Researcher: The target is a calcineurin-like phosphoesterase domain-containing protein from a Desulfobacteraceae bacterium: MECSKRIGLLADSHGNLESILKGVVCLNNAQSNILIHLGDIFDSLRNDNLYEIFETIDRNGFMTVKGNNDFQIETMLNNGHFFDLPLIKKKKIISFLKHMPMRLVDENICFTHSLPFNSVRSFYEPVDTGTTDRALQLFNETLYKVIFCGHSHSSVLFRWSSGNVTREQIKPNETILFNSSERYIIIVGSSDNGECGVFDRDQMSYRRIYLHQ

The starting design is a 66-residue minibinder: MTLRLTIEFILNRDMIETIEEIAESEGLSKEEAAKEFLREYPSMPADYEVEEVEFDGDRATITIVI

The two are predicted to dock like this:
């Protein structure tokens, strides 16, 4: 039986193990073939479940990109924080964080945490500031057809069409069909807030899934 | 079904050190050491093949087919 390429997306779980577990169930029910976490898996302020979260991400085969809070947790671990976590578990988490890539790219489709500019500091710059200014900059500085990112915890899209950029809300459970003549930046909502999404590579569509219904 | 992904790393100091350590200890080029680095990426799919590795300044890209 032929399977569609459906990419299940989580973002900004911020140390919330339960949200990751619920997200996995949701994305599996949506028949996702590949799971990507867009970063901020961990959180520097909600950090009492580091190993369990690592294990859940690893066991479920998530591909990941690095977020600013993942970088912060890595820094804290390298500086000797978390004395009550066994050294062997710390080493596994450090290795996981150390190997997180900045970006995943499928042809002209990009998966990133925030701005895909060439610096670690771009982790901290959300694309969505309530205006189109940063989205326009990103469209001008890249050639991607679609960019999926998180960081701002909003569920919006930016649409480039005929030289104009609009910022649009994505309704809960809405499906966006990507037009061949347009370009898009999709903000995937925070899994901590019950959000996830499915990108259907074959149909070139994105569905926002909101779990608090 | 296959998916072709390019995994892009913007190299920070720790990643550069890791790749250089692999290259030195294994007697490998930077490109081959980067392939070994990818094998330590913990969330890799069960089946994949490395198609391409490219090193350009502080950027490394590894293309895999799943």
């Amino acid at each position: 039986m032929e399977c569609s390429k459906r990419i299940g997306l989580l973002a900004d779980s911020h140390g919330n193990l339960e949200s990751i577990l619920k997200g996995v169930v949701c994305l599996n029910n949506a028949q996702s073939n590949i799971l990507i976490h867009l970063g901020d898996i961990f959180d520097s302020l909600r950090n009492d479940n580091l190993y369990e979260i690592f294990e859940t991400i690893d066991r479920n085969g998530f591909m990941t990109v690095k977020g600013n809070n993942d970088f912060q947790i890595e820094t804290m671990l390298n500086n000797g924080h978390f004395f009550d976590l066994p050294l062997i578990k710390k080493k596994k988490i450090i290795s996981f964080l150390k190997h997180m890539p900045m970006r995943l790219v499928d042809e002209n489709i990009c998966f990133t945490h925030s701005l895909p500019f060439n610096s670690v500091r771009s982790f901290y710059e959300p694309v969505d500031t309530g205006t189109t200014d940063r989205a326009l900059q990103l469209f001008n500085e890249t050639l991607y057809k679609v960019i999926f990112c998180g960081h701002s915890h909003s569920s919006v899209l930016f649409r480039w069409s005929s030289g104009n950029v609009t910022r649009e809300q994505i309704k809960p459970n809405e499906t966006i069909l990507f037009n061949s003549s347009e370009r898009y930046i999709i903000i995937v909502g925070s899994s901590d807030n019950g959000e996830c999404g499915v990108f259907d590579r074959d149909q070139m569509s994105y569905r926002r899934i909101y779990l608090h219904q | 079904m296959t998916l072709r992904l390019t995994i892009e790393f913007i190299l920070n100091r720790d990643m550069i050190e890791t790749i250089e350590e692999i290259a030195e200890s294994e007697g490998l080029s930077k490109e081959e050491a980067a392939k070994e680095f990818l094998r330590e990426y913990p969330s890799m799919p069960a089946d994949y093949e490395v198609e391409e590795v490219e090193f350009d300044g502080d950027r490394a890209t590894i293309t895999i087919v799943i």

Where do they meet?

Modeller: The binder's first strand pairs with the target's strand at Met102 to Val105, laying side chains on target Met63, Pro101 and Leu104. Binder Phe37, Tyr41 and Pro42 cover the area around target Phe96 and His99. All structures and effects on binding here are computed estimates, untested by experiment.

Researcher: The first step is R59E, in the binder's third strand.

Modeller: It is predicted to be advantageous. Arg59 hydrogen-bonds to target Asn118 but sits near the like charge of target Arg103. Glu59 makes a salt bridge with that arginine, probably turning repulsion into attraction. The pose also shifts, with binder Glu8 replacing Thr6 as the backbone partner of target Val105. This design becomes the template.

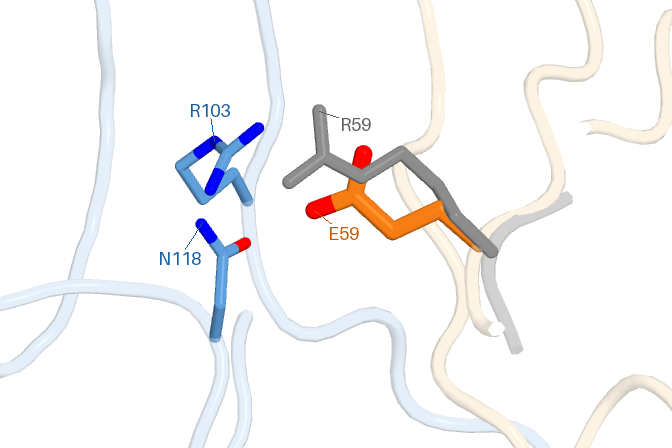
R59E beside target Arg103 and Asn118, with the old side chain gray, the new one orange and target residues blue. The close-ups each come from a single predicted structure, whose polar contacts are dashed; the text goes by what most predictions agree on, which may be fewer bonds.

Researcher: What about L3H+I10A+I66E?

Modeller: That is a large predicted loss, with no reliable pose. In the template, Leu3 rests on target Asn33 and Ile34, and Ile66 on Ile34 and Met63. Binder Ile10 pairs its backbone with target Met102 and Arg103 and packs against Arg103 and Val105. All three mutations remove hydrophobic surface, so the blame cannot be divided.

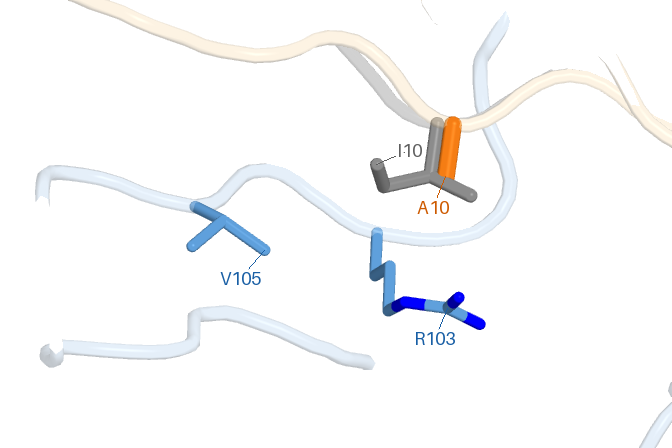
I10A with target Arg103 and Val105.

Researcher: And P45L+E59D?

Modeller: The calculation strongly disfavors it and finds no convincing placement. Binder Pro45 normally touches target Met63, and leucine may loosen its loop. Aspartate keeps the charge of Glu59 but may be too short for the bridge to target Arg103. Either could be responsible.

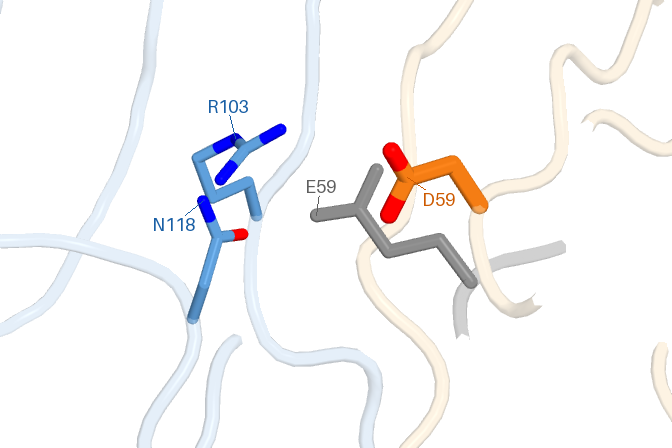
E59D near target Arg103 and Asn118, with the variant laid onto the earlier pose.

Researcher: Next is I10E+E59R.

Modeller: It is predicted to be very damaging, again leaving the pose uncertain. Arg59 gives up the salt bridge, while Glu10 puts a charge where isoleucine packs on target Arg103 and Val105. The starting design forms an interface with Arg59, which casts suspicion on Glu10.

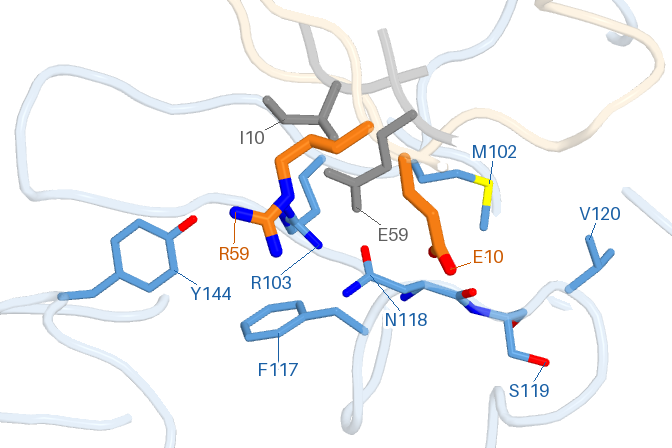
I10E+E59R overlaid on the earlier pose, around target Met102, Arg103 and Asn118.

Researcher: How does L3M+M44F fare, with both mutations in loops?

Modeller: It is disfavored by the calculation. Met3 leaves target Asn33 and Ile34 for Cys3 and Lys5. Phe44 packs on target Gly61 and Met63, where methionine only grazes Gly61. That added contact may not offset the loss of binder Arg4's backbone hydrogen bond to target Lys5 and Tyr41's packing on target Met100.

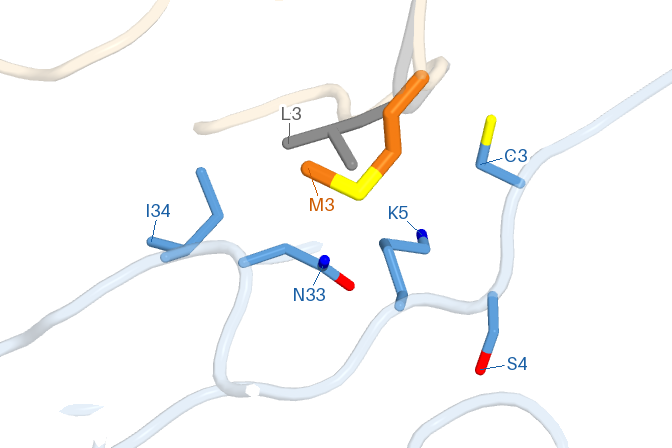
L3M among target Cys3, Lys5, Asn33 and Ile34.

Researcher: What does L3I+L5Q+I7L do?

Modeller: It is predicted to be tolerated, with no real change. Ile3 loses the packing on target Asn33 and Ile34, while Gln5 turns glancing contacts into a hydrogen bond with target Lys5. Leu7 keeps isoleucine's hold on target Met63 and Leu104 and adds Asp106. Gains and losses may cancel, and the template stays.

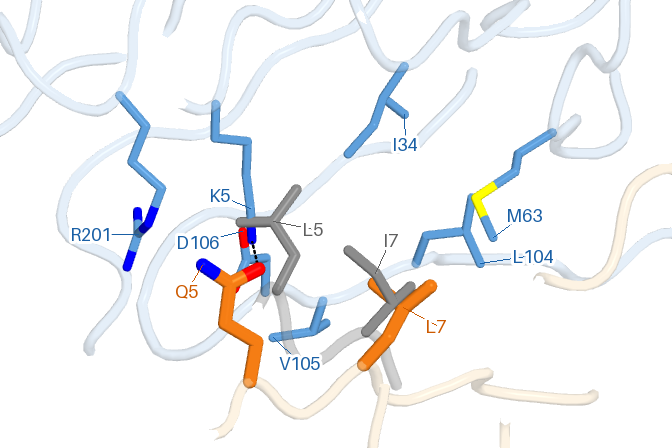
I7L and L5Q with target Lys5, Ile34, Met63, Leu104 and Asp106.

Researcher: And I7T alone?

Modeller: A large predicted loss follows, and no pose is dependable. Threonine is branched like isoleucine but smaller and polar, so it probably covers target Met63 and Leu104 poorly. With leucine accepted in the previous combination, this strand position seems to need hydrophobic bulk.

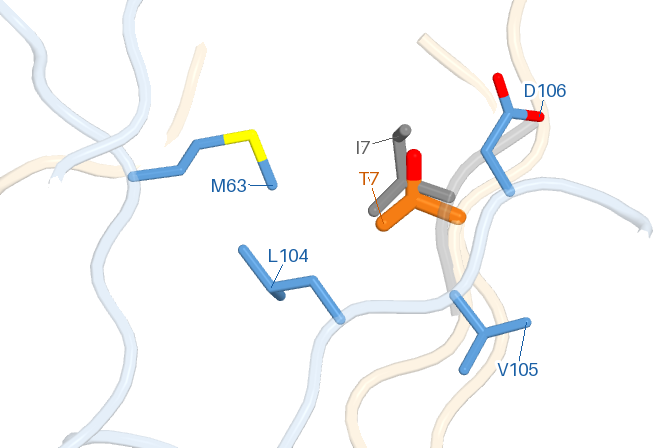
I7T facing target Met63 and Leu104.

Researcher: What about I66L, at the binder's C-terminus?

Modeller: The calculation is essentially indifferent. Leucine keeps the contact with target Ile34 and loses Met63, while binder Leu5 settles onto Ile34. The patch apparently accepts either hydrophobic shape. The mutation is not carried forward.

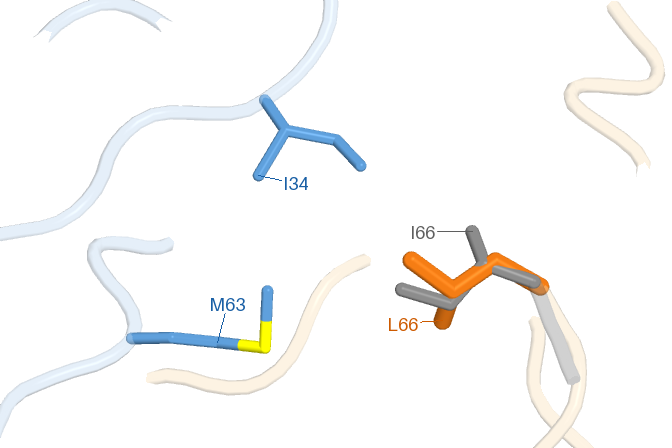
I66L beside target Ile34 and Met63.

Researcher: The next step is F9A+M15Q, in the first strand and first helix.

Modeller: That is a large predicted gain, and the new template. Met15 packs on target Met100, Pro101 and Met102, whereas Gln15 hydrogen-bonds to the backbone of target Lys98 and Met100. An amide suits exposed backbone groups, which could explain the gain, though it is not isolated. Ala9 retains only target Pro101, giving up phenylalanine's contacts with Met63 and Leu104.

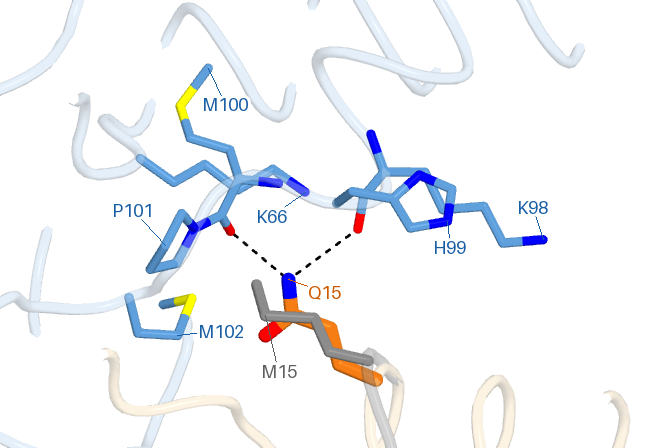
M15Q alongside target Lys98 to Met102.

Researcher: Does T2V matter?

Modeller: It is predicted to be neutral. Thr2 brushes target Met1, and valine brushes Met1, Glu2 and Cys3. Neither packs firmly, which probably explains the indifference. The template keeps threonine.

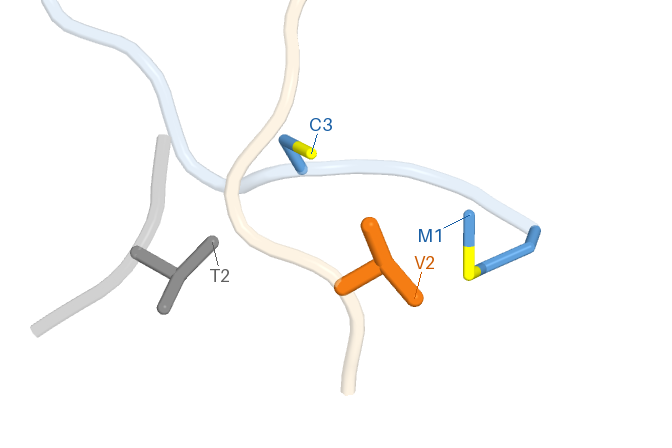
T2V near target Met1 and Cys3, with the old binder laid onto the new pose.

Researcher: How about M1V+Q15V+F37Y?

Modeller: The set is strongly disfavored by the calculation. Val1 touches target Cys3 as methionine does, and Tyr37 adds a hydrogen bond to the existing packing on target His99. Val15 packs on target Lys98 and His99 but cannot make glutamine's hydrogen bonds. That is a plausible cause, although the pose also shifts and binder Ile10 and Leu11 lose packing.

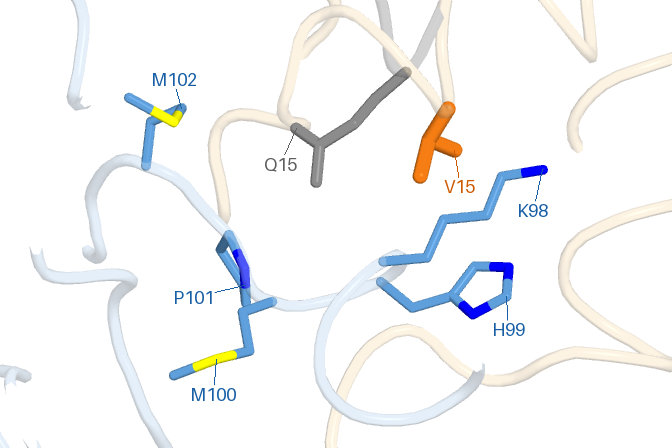
Q15V with target Lys98, His99 and Met100.

Researcher: And L5I+Q15K+E59M?

Modeller: It is predicted to be severely damaging. Ile5 preserves leucine's contacts with target Lys5 and Ile34. Lys15 still bonds to the backbone of target Met100, but loses Lys98 and brings positive charge near target Lys66. Met59 keeps a contact with target Asn118 but forfeits the Arg103 salt bridge. Both charge changes could contribute.

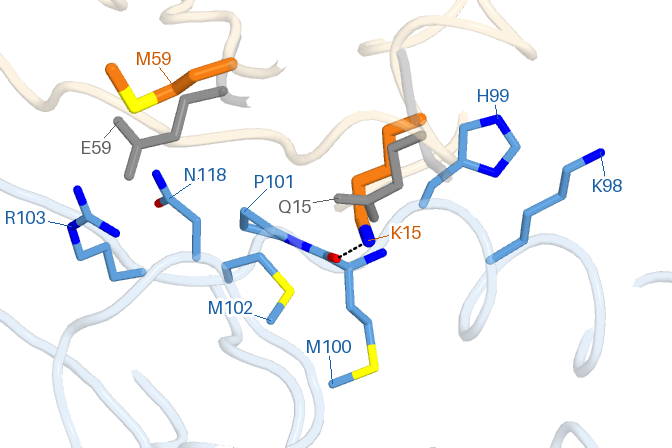
Q15K and E59M with target Lys98, Met100, Arg103 and Asn118.

Researcher: What happens with T6K+A9F+A46G?

Modeller: The calculation favors it, and it becomes the template. Phe9 again spans target Met63, Pro101 and Leu104, where alanine reaches only Pro101. Lys6, like threonine, just skims target Val105 and Asp106, and position 46 has no lasting contact either way. Binder Ser43 also gains a hydrogen bond to the backbone of target Ile57. Refilling the hydrophobic patch is the likeliest reason, suggesting that Gln15 drove the earlier gain, but neither effect is isolated.

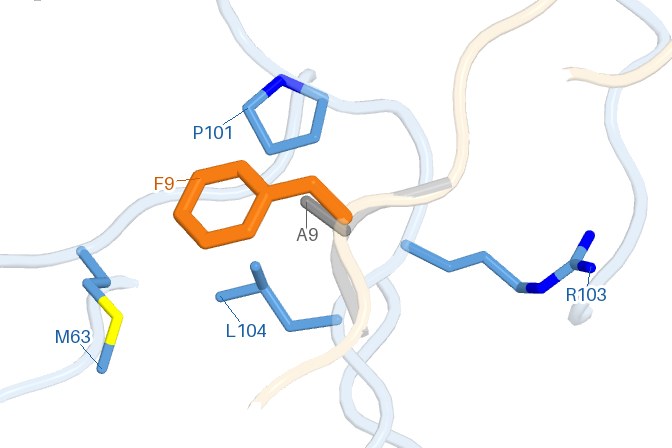
A9F against target Met63, Pro101 and Leu104.

Researcher: Next comes L3Y+M44F+I62A.

Modeller: The result is a large predicted loss. Tyr3 trades target Ile34 for Cys3, and Phe44, like methionine, hardly engages the target. Binder position 62 has no steady target contact, so alanine might weaken the binder's own fold. The contacts do not single out a cause.

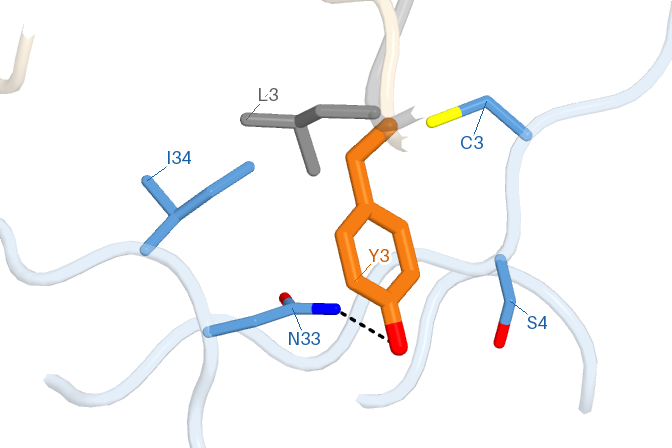
L3Y with target Cys3, Asn33 and Ile34.

Researcher: What about S43H, in the loop after the second helix?

Modeller: It is predicted to be damaging. Ser43 hydrogen-bonds to the backbone of target Ile57 and Phe62 and packs on Phe96. Histidine manages only faint contacts, and neighboring binder Glu40 and Tyr41 each lose hydrogen bonding. The ring is probably too large for a spot that suits a small hydroxyl.

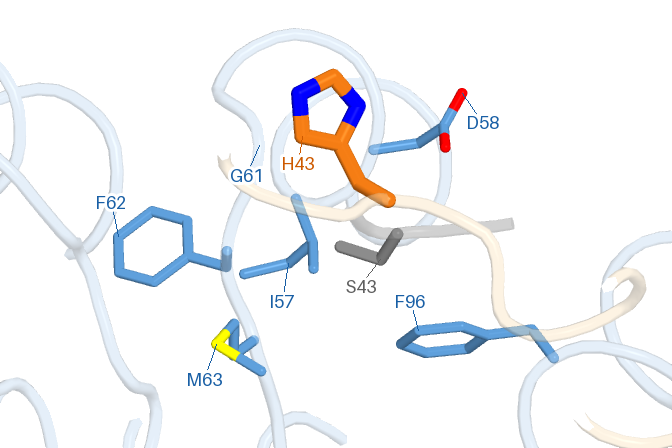
S43H among target Ile57, Asp58, Phe62 and Phe96.

Researcher: And L3F+S43D?

Modeller: The calculation disfavors it heavily. Phe3 keeps leucine's contact with target Ile34. Asp43 loses serine's hydrogen bonds and sits near the like charge of target Asp58, while binder Pro42 comes off target Phe54. Aspartate is the likelier culprit, since it cannot donate those bonds, though both mutations arrive together.

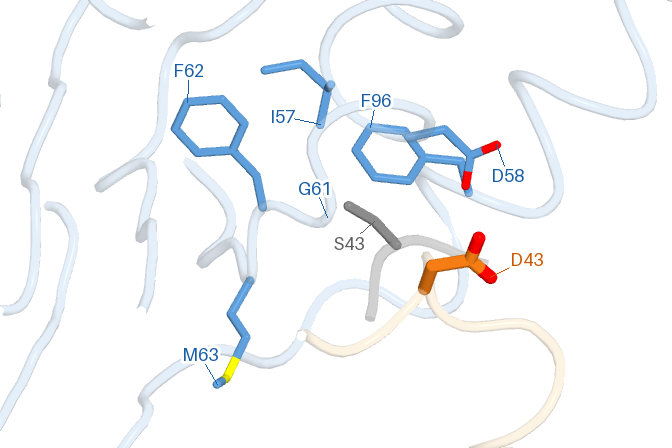
S43D near target Ile57, Asp58 and Phe62.

Researcher: What does L3Y+Y41N+M44F give?

Modeller: A large predicted loss. Tyr41 hydrogen-bonds to both the backbone and side chain of target Thr64 and packs on Phe96, His99, Met100 and Pro101. Asparagine retains only His99. Tyr3 again leaves target Ile34, and Phe44 scarcely touches Asp58. Losing Tyr41 looks costly, but the other two mutations also appear in an earlier large loss, so its share is uncertain.

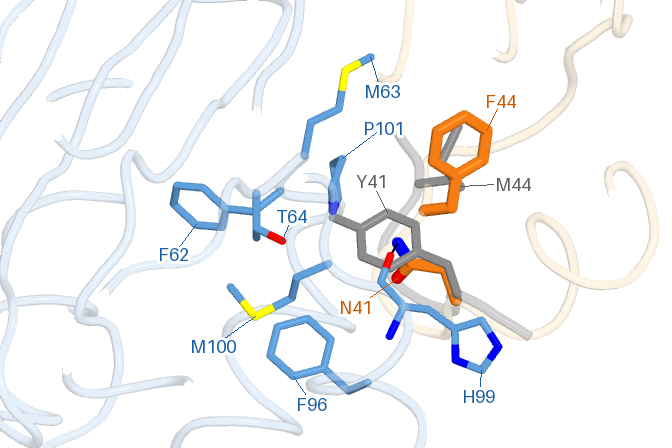
Y41N and M44F with target Thr64, Phe96, His99, Met100 and Pro101.

Researcher: Which design is best overall?

Modeller: The template carrying T6K+M15Q+A46G+R59E, with Phe9 restored. It is a large predicted gain over the start, and its interface is modelled with confidence.

Its sequence is: MTLRLKIEFILNRDQIETIEEIAESEGLSKEEAAKEFLREYPSMPGDYEVEEVEFDGDEATITIVI

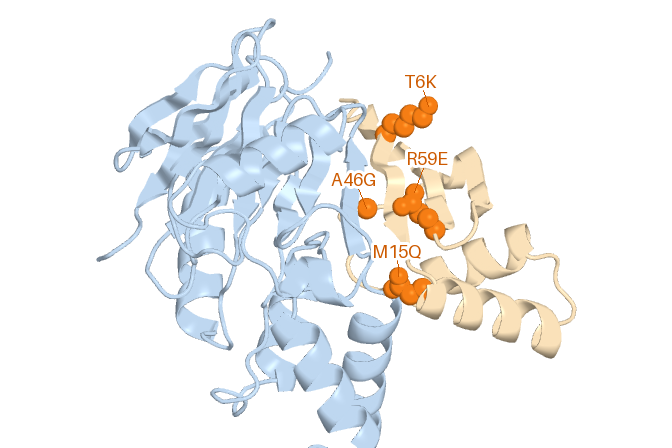
The final complex, with the target pale blue, the binder pale orange and side chains that differ from the start as orange spheres.

Researcher: So what does this target want from a binder?

Modeller: The predictions favor a strand that pairs with target Met102, Arg103 and Val105 through binder positions 8 and 10. It should carry hydrophobic side chains: isoleucine or leucine at 7 and probably phenylalanine at 9 over target Met63 and Leu104, and isoleucine at 10 against Arg103 and Val105.

Around that strand, they favor precisely placed polar groups on the binder. Gln15 reaches the backbone of target Lys98 and Met100, Glu59 pairs with Arg103, Tyr41 combines ring packing with bonds to Thr64, and the small Ser43 bonds to the backbone of Ile57 and Phe62. Binder positions 2 and 66 accept conservative swaps.

The calculation argues against a small polar residue at 7, bulk at 43 and positive charge at 59. Less certainly, because the evidence comes from combined mutations, it also disfavors an acid at 43, replacing Ile10, Gln15 or Tyr41, and phenylalanine at 44.